# An antibody Fv against a Carboxylicivirga DUF3630 family protein

The binder covered a patch of loops and flanking helices on a DUF3630 family protein from Carboxylicivirga, a surface that mixed charged and nonpolar side chains.

Target: MDLNIIFATMNKTSGDISELIKAHIQALDPYAEVIILFPQGTGLHEEIQVYVFTNEKVDFSLEQQYMDARYKVEIQSGQSLSLYTYSKEEWHQQFSETPIYQRVHCEGVCL

Starting Fv: VH: QVQLQESGPGLVKPSETLSLTCTVSGFSISYGGWHWVRQAPGKGLEWLGVINDGRNTHYNTPFTSRLTISVDTSKNQFSLKLSSVTAADTAVYYCARNTLSYLDHWGQGTLVTVSS VL: EIVLTQSPDFQSVTPKEKVTITCRASQSTDAPVHWYQQKPDQSPKLLIKHTSTLESGIPSRFSGSGSGTDFTLTINSLEAEDAATYYCQQVYYKRETFGQGTKLEIK

Structure prediction before any mutation:
Amino acid sequence: MDLNIIFATMNKTSGDISELIKAHIQALDPYAEVIILFPQGTGLHEEIQVYVFTNEKVDFSLEQQYMDARYKVEIQSGQSLSLYTYSKEEWHQQFSETPIYQRVHCEGVCL
Amino acid sequence: QVQLQESGPGLVKPSETLSLTCTVSGFSISYGGWHWVRQAPGKGLEWLGVINDGRNTHYNTPFTSRLTISVDTSKNQFSLKLSSVTAADTAVYYCARNTLSYLDHWGQGTLVTVSS
Amino acid sequence: EIVLTQSPDFQSVTPKEKVTITCRASQSTDAPVHWYQQKPDQSPKLLIKHTSTLESGIPSRFSGSGSGTDFTLTINSLEAEDAATYYCQQVYYKRETFGQGTKLEIK
Repeated sequence: MDLNIIFATMNKTSGDISELIKAHIQALDPYAEVIILFPQGTGLHEEIQVYVFTNEKVDFSLEQQYMDARYKVEIQSGQSLSLYTYSKEEWHQQFSETPIYQRVHCEGVCL
Repeated sequence: QVQLQESGPGLVKPSETLSLTCTVSGFSISYGGWHWVRQAPGKGLEWLGVINDGRNTHYNTPFTSRLTISVDTSKNQFSLKLSSVTAADTAVYYCARNTLSYLDHWGQGTLVTVSS
Repeated sequence: EIVLTQSPDFQSVTPKEKVTITCRASQSTDAPVHWYQQKPDQSPKLLIKHTSTLESGIPSRFSGSGSGTDFTLTINSLEAEDAATYYCQQVYYKRETFGQGTKLEIK
């Protein structure tokens, strides 16, 4: 087996965090709005933050599925993720005046 | 307690536009996914399309040139328009809502017959 | 685009039997499969969500399992009221796909 082919394949799968988030997290609910906040580049301990907005607040069972999906992305990317779930109604009605809401919608990458 | 109810004409002439409305109670139409699904007599379920969050539409490929899904937030309704209908468009039409990725709320369905 | 192929298309069954319906996706994803029951002249009703979770009010004789491309719906002890058409469903990249349906009738 060619080591160069294995190395190139590993680099492709580990280097695209957005594609891993689509494959593992967004796949759980393709209608959810998913927004990624990347670190500002000033703090070494900052994590990539993934916000998931669903029609209804996720229950405990689905929350566990999101945590498993986050773990898969962490393992395959080698990067730490924080994952946050909100219902769309909760997010837009209760959080719209908060600094985090502004940062998510102004700086976030929509998938 | 989300409830959906289809309404509209049960008979449409060929080449005309099929127009249906779904009235929603118990949930705001401004959030979530609102679907149209149809079923021709004796056939399976056929997904037509969805409007997400009152603005983002996605249509099944065969219908992209003929189908429009829209919302009226003041009435908490969403609508289907299917242009240039033929007898092949005769079906029971359902409106539905997704929670997460599954369709957990369905209307009763309304039969639309395309005939002269 | 994902195509869902159910098997069998039709089955005539005796009450109390175990019935298994399969749903095969044309490609493997992490997306779950959902199952619906439709009785004659009625709307579809959600039966199983996220591959294996029963919807509230659904009898425990129903179960679901699977992953990748192969999914199953099982009725462990069929009752007369279970005569219906069953559909699997998957969402991939905001496109809904239903299987063609499996009709169960009582002998």

Residues were numbered sequentially along each chain, and those labelled VH or VL belong to the binder. The target's loops presented Asp29, Pro30, Tyr31, Asn55 and Glu56, while its helices contributed Ala23, His24, Leu62, Lys88 and their neighbours.

Each mutant was compared with the template, the best design up to that point. All structures, and every gain, loss or unchanged result, were estimated by computation rather than measured.

## Around target Glu56 and Leu62

The first mutation was VL histidine 50 to valine, replacing a ring that rested against target Leu62. The modelled interface deteriorated. No reliable pose emerged, but valine may have been too short or too nonpolar to stand in for histidine.

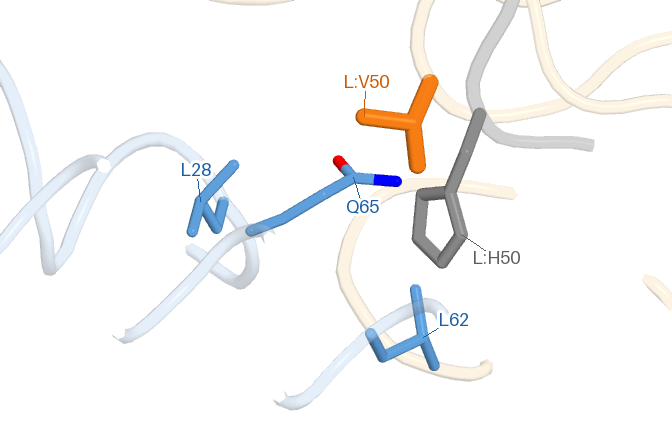
VL histidine 50 (gray) to valine (orange), with target Leu28, Leu62 and Gln65 in blue. Only one of the repeated predictions is pictured each time, with dashes for its possible hydrogen bonds; the text follows the consensus of the predictions, so the two can differ.

VH threonine 99 to serine altered a residue packed against target Glu56. This improved the modelled interface, and the mutant became the template. Serine kept the packing and added a hydrogen bond to Glu56, perhaps because losing the methyl group freed the hydroxyl to turn. Elsewhere, VH Tyr31 reached target Lys88, and VH Asn52 hydrogen-bonded to the backbone of target Tyr31.

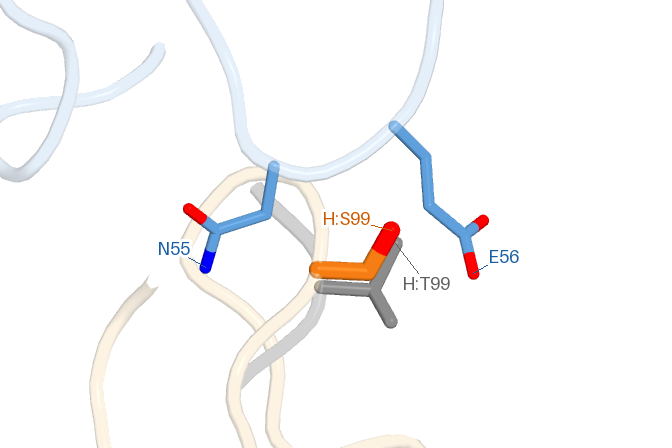
VH threonine 99 to serine, beside target Asn55 and Glu56.

VH serine 101 to arginine changed a residue that met target Asp29 through packing and a backbone hydrogen bond. The modelled interface deteriorated sharply. The Fv could not be placed with confidence, possibly because the long side chain had no room.

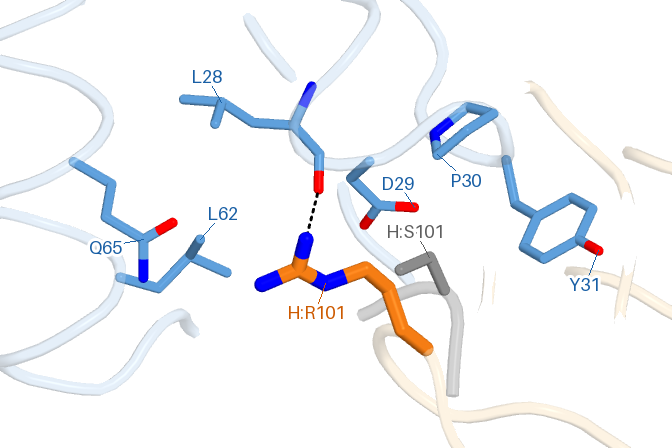
VH serine 101 to arginine, near target Asp29, Pro30 and Leu62.

## The target's His24 helix

VL aspartate 30 to serine removed a carboxylate that hydrogen-bonded to target His24 and formed a salt bridge with Lys72. The result was a poorer modelled interface. Serine bonded to His24 and the Ala23 backbone, and VL Thr53 to target Ser61, but these apparently did not repay the lost charge pair. VH Tyr31 also came away from target Lys88 and His92.

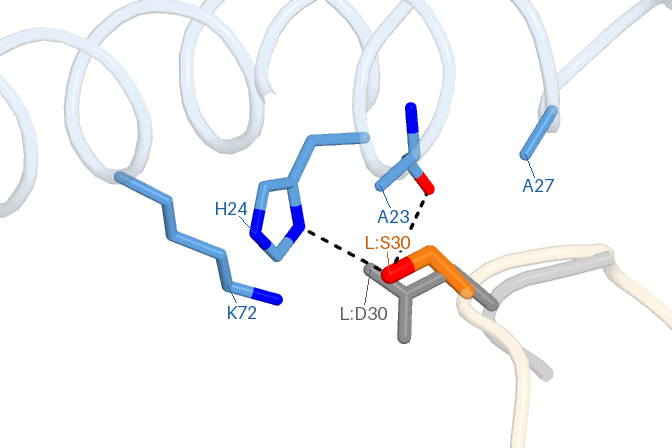
VL aspartate 30 to serine, with target Ala23, His24 and Lys72.

## The target's Asn55 and Glu56 loop

VH asparagine 98 to valine replaced a residue that lay against target Tyr31 and made a backbone hydrogen bond to Asn55. The modelled interface held roughly steady, and the template was retained. Valine still touched Tyr31, although VL Glu96 no longer packed there. The Asn55 bond disappeared, suggesting that it contributed little.

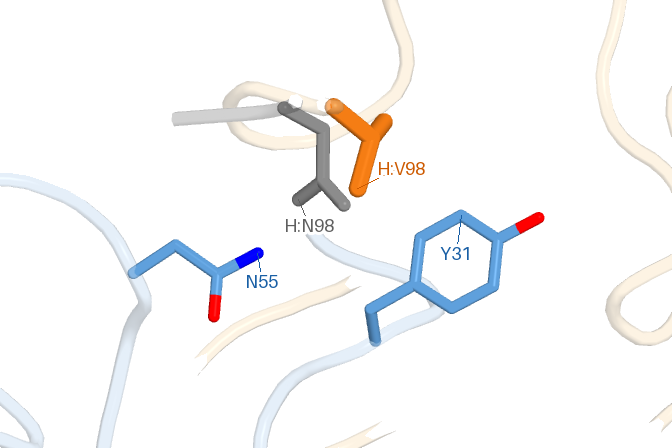
VH asparagine 98 to valine, with target Tyr31 and Asn55.

VH serine 99 to asparagine exchanged the hydroxyl bonded to target Glu56 for an amide. A large deterioration of the modelled interface followed, with no dependable pose. Since asparagine can also donate hydrogen bonds, its shape was the likelier problem.

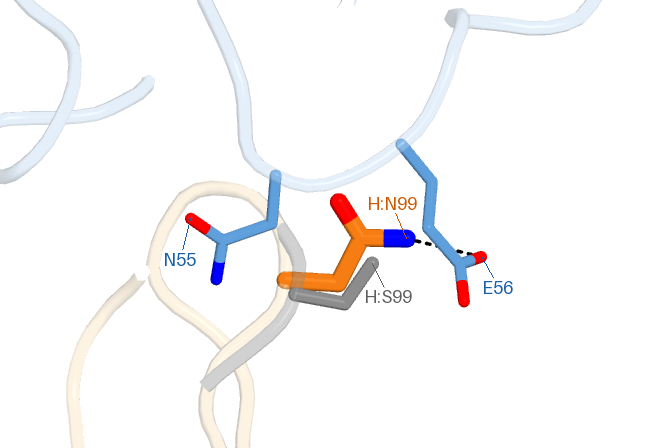
VH serine 99 to asparagine, beside target Asn55 and Glu56.

VH phenylalanine 27 to tyrosine added a hydroxyl to a ring that only grazed target Asn55 and Glu89. The modelled interface was about as good as before, and the mutation was not kept. Tyrosine bonded to the Asn55 backbone, a gain perhaps offset by lost packing between VL Glu96 and target Tyr31.

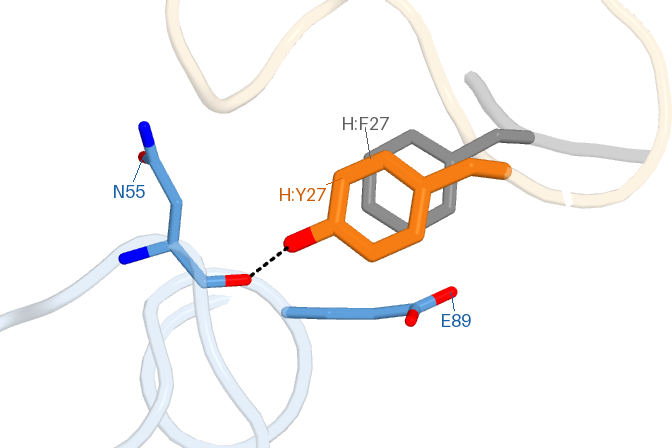
VH phenylalanine 27 to tyrosine, near target Asn55 and Glu89.

With VH arginine 97 to tyrosine, a salt-bridge partner of target Glu56 became a neutral ring. The modelled interface deteriorated greatly. No trustworthy pose was obtained, so either the missing charge or the ring's bulk could have been responsible.

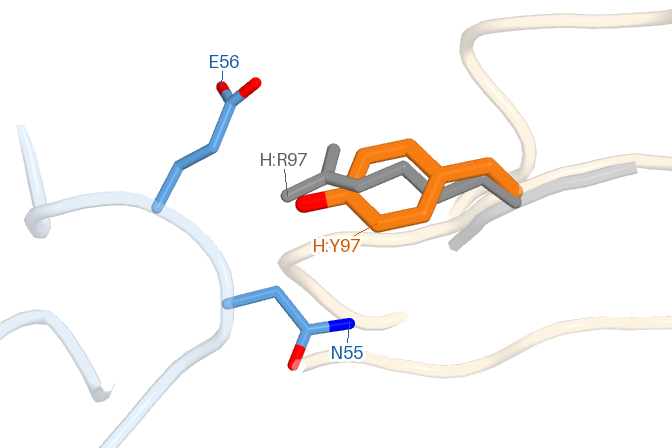
VH arginine 97 to tyrosine, laid onto the template's pose beside target Asn55 and Glu56.

VH serine 99 to phenylalanine put a ring where the hydroxyl had bonded to target Glu56. Here the modelled interface deteriorated severely, and the pose was uncertain. A large nonpolar group probably fitted badly beside the carboxylate.

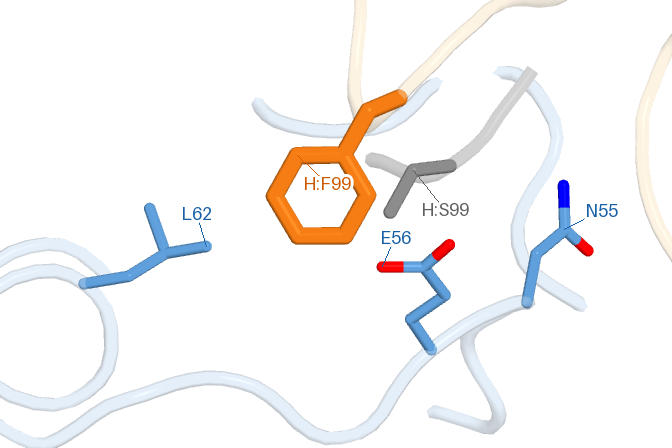
VH serine 99 to phenylalanine, with target Asn55, Glu56 and Leu62.

VH serine 99 to glutamine placed a long amide at the same Glu56 contact. The modelled interface deteriorated, though less than with asparagine or phenylalanine. Glutamine touched Glu56 without a hydrogen bond, and VH Tyr31 lost its packing against target Lys88 and His92. Flexibility may have let glutamine partly adapt to a site suited to a small hydroxyl.

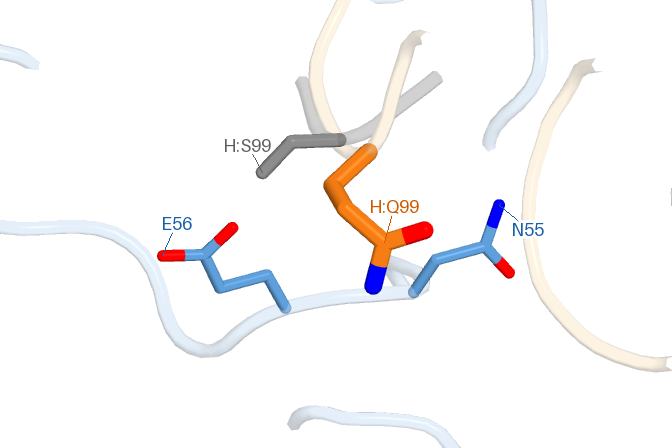
VH serine 99 to glutamine, beside target Asn55 and Glu56.

## Target His24, Tyr31 and Lys88

VL aspartate 30 to glutamine neutralized the partner of target His24 and Lys72. This left the modelled interface worse off. Glutamine leaned on His24 and hydrogen-bonded to Lys72, while VH Leu100 gained contact with target Glu56 and VL Thr53 with target Ser61. As with serine, neutral contacts seemed a poor substitute for the salt bridge in this pose.

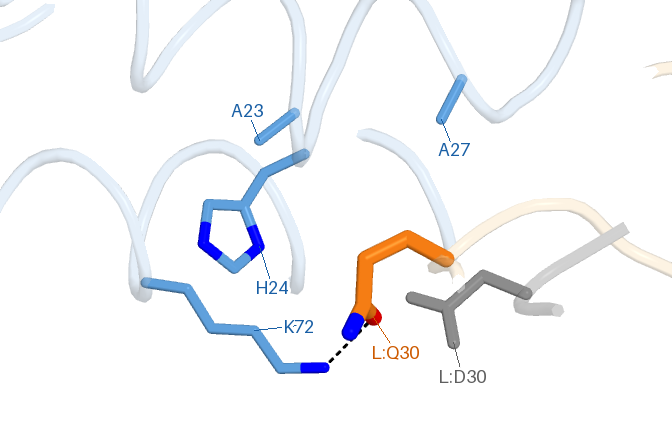
VL aspartate 30 to glutamine, with target Ala23, His24 and Lys72.

VL glutamate 96 to phenylalanine replaced a side chain that both hydrogen-bonded to and packed against target Tyr31. The modelled interface improved, and this mutant became the template. Phenylalanine kept the packing, and the pose shifted. VH Leu100 gained packing and a backbone hydrogen bond with target Glu56, and VL Lys94 bonded to the backbone of target Pro30.

In exchange, VH Tyr31 left target His92, and VH Asn52 and VH Asn98 lost their hydrogen bonds to the target. Burying a ring beside target Tyr31 probably cost less than burying a charge, though that effect could not be separated from the shift.

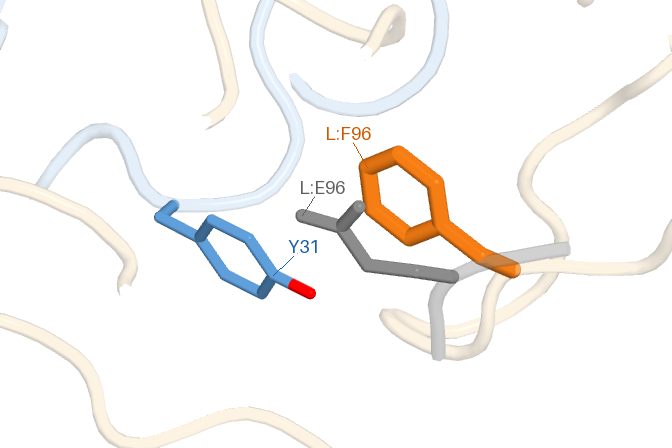
VL glutamate 96 to phenylalanine, beside target Tyr31.

VH aspartate 53 to tryptophan removed a carboxylate that formed a salt bridge with target Lys88 and bonded to Asn55, but sat near the like charge of Glu33. The modelled interface deteriorated. Tryptophan lay against Glu33 and Lys88 and still bonded to Asn55, so the salt bridge appeared to be worth more than added packing and relief from repulsion.

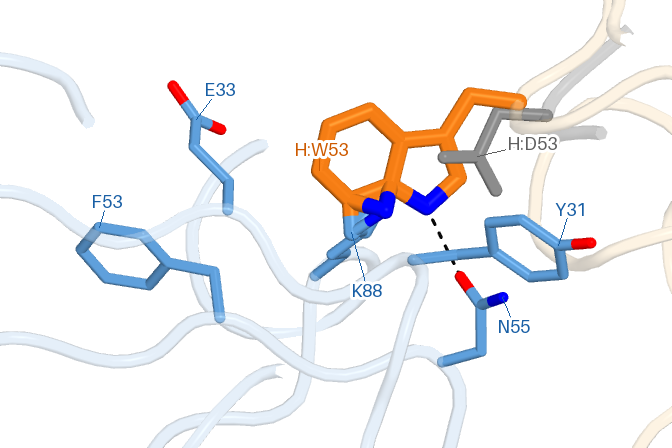
VH aspartate 53 to tryptophan, among target Glu33, Asn55 and Lys88.

VL aspartate 30 to leucine changed a residue that, in the shifted pose, only brushed target His24 and Ala27. An improvement in the modelled interface made this the new template. Leucine settled against target Ala23 and His24. With the Lys72 salt bridge already gone, nonpolar contact presumably came at little cost.

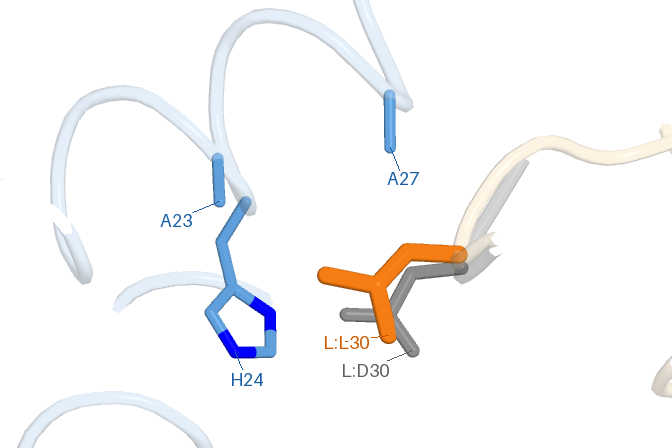
VL aspartate 30 to leucine, with target Ala23, His24 and Ala27.

## Target Tyr31 and Ala27

VH asparagine 52 to tryptophan enlarged a residue lying against target Tyr31. The modelled interface neither improved nor deteriorated appreciably, so the template stood. Tryptophan kept that contact, and VH Asp53 was no longer close to target Glu33, with no evident net benefit.

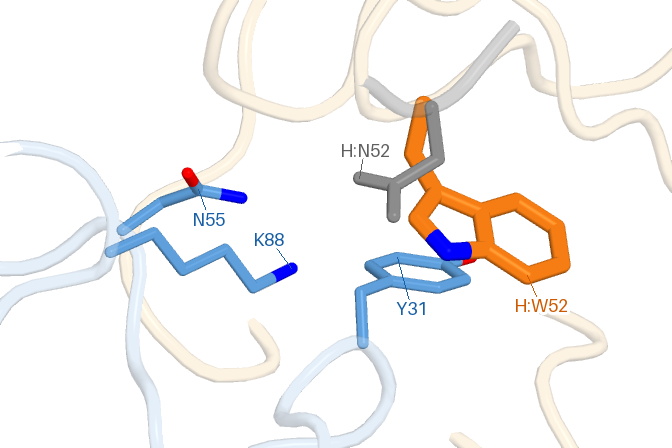
VH asparagine 52 to tryptophan, near target Tyr31, Asn55 and Lys88.

VL alanine 31 to lysine lengthened a side chain that scarcely reached target Ala27. The modelled interface deteriorated. Lysine packed against Ala27, and the contacts did not explain the loss.

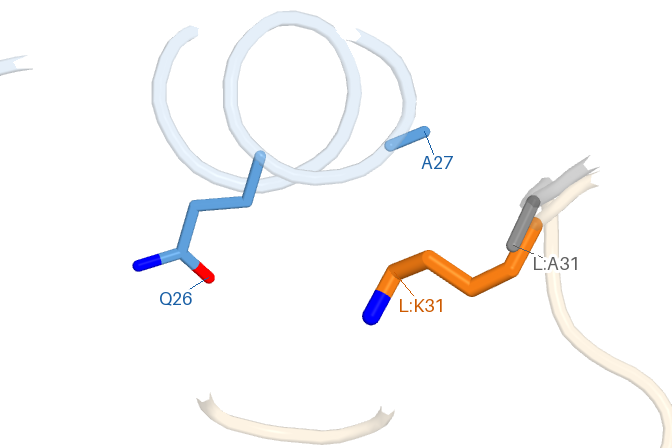
VL alanine 31 to lysine, beside target Gln26 and Ala27.

VH asparagine 52 to tyrosine brought a different ring to the contact with target Tyr31. The modelled interface was essentially unchanged, and the mutation was not carried forward. Like tryptophan, tyrosine packed against the same residue as asparagine, suggesting that extra aromatic surface added little here.

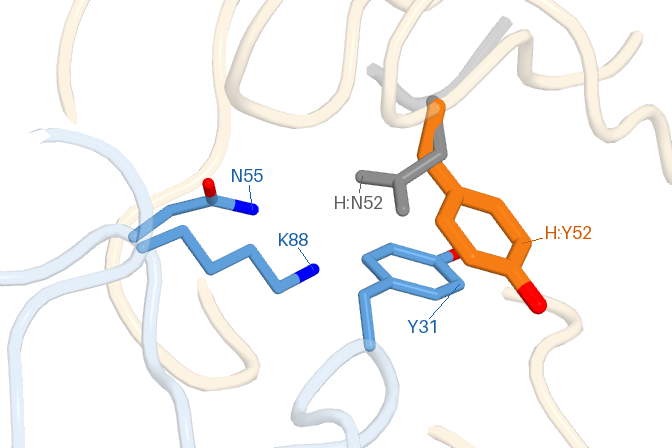
VH asparagine 52 to tyrosine, near target Tyr31, Asn55 and Lys88.

## The whole interface

The best design combined VH threonine 99 to serine, VL glutamate 96 to phenylalanine and VL aspartate 30 to leucine. Its modelled interface was greatly improved over the start and was predicted with confidence.

Final Fv: VH: QVQLQESGPGLVKPSETLSLTCTVSGFSISYGGWHWVRQAPGKGLEWLGVINDGRNTHYNTPFTSRLTISVDTSKNQFSLKLSSVTAADTAVYYCARNSLSYLDHWGQGTLVTVSS VL: EIVLTQSPDFQSVTPKEKVTITCRASQSTLAPVHWYQQKPDQSPKLLIKHTSTLESGIPSRFSGSGSGTDFTLTINSLEAEDAATYYCQQVYYKRFTFGQGTKLEIK

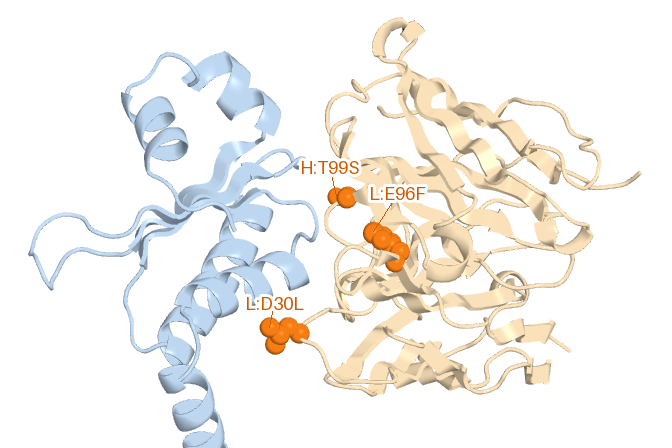
The final complex, with the target pale blue, the binder pale orange and the side chains that differ from the start as orange spheres.

The predictions favored a binder that surrounded target Tyr31, with phenylalanine preferred to glutamate at VL 96. VH His35, VH Val50 and VL Lys94 also packed there, as did VH 52 and VH 98, which tolerated the substitutions tried without gaining from them. Target Glu56 was best met by a small hydroxyl at VH 99, beside the packing of VH Leu100, and target Lys88 by an acid at VH 53. At VL 30 the preference appeared to follow the pose: aspartate while it paired with target Lys72, and leucine against the His24 helix once that pairing was gone.

The predictions disfavored larger side chains at VH 99, arginine at VH 101, lysine at VL 31, tyrosine in place of VH Arg97, and valine in place of VL His50, which bonded to target Gln65 in the final model. They also argued against trading an existing salt bridge for neutral contacts.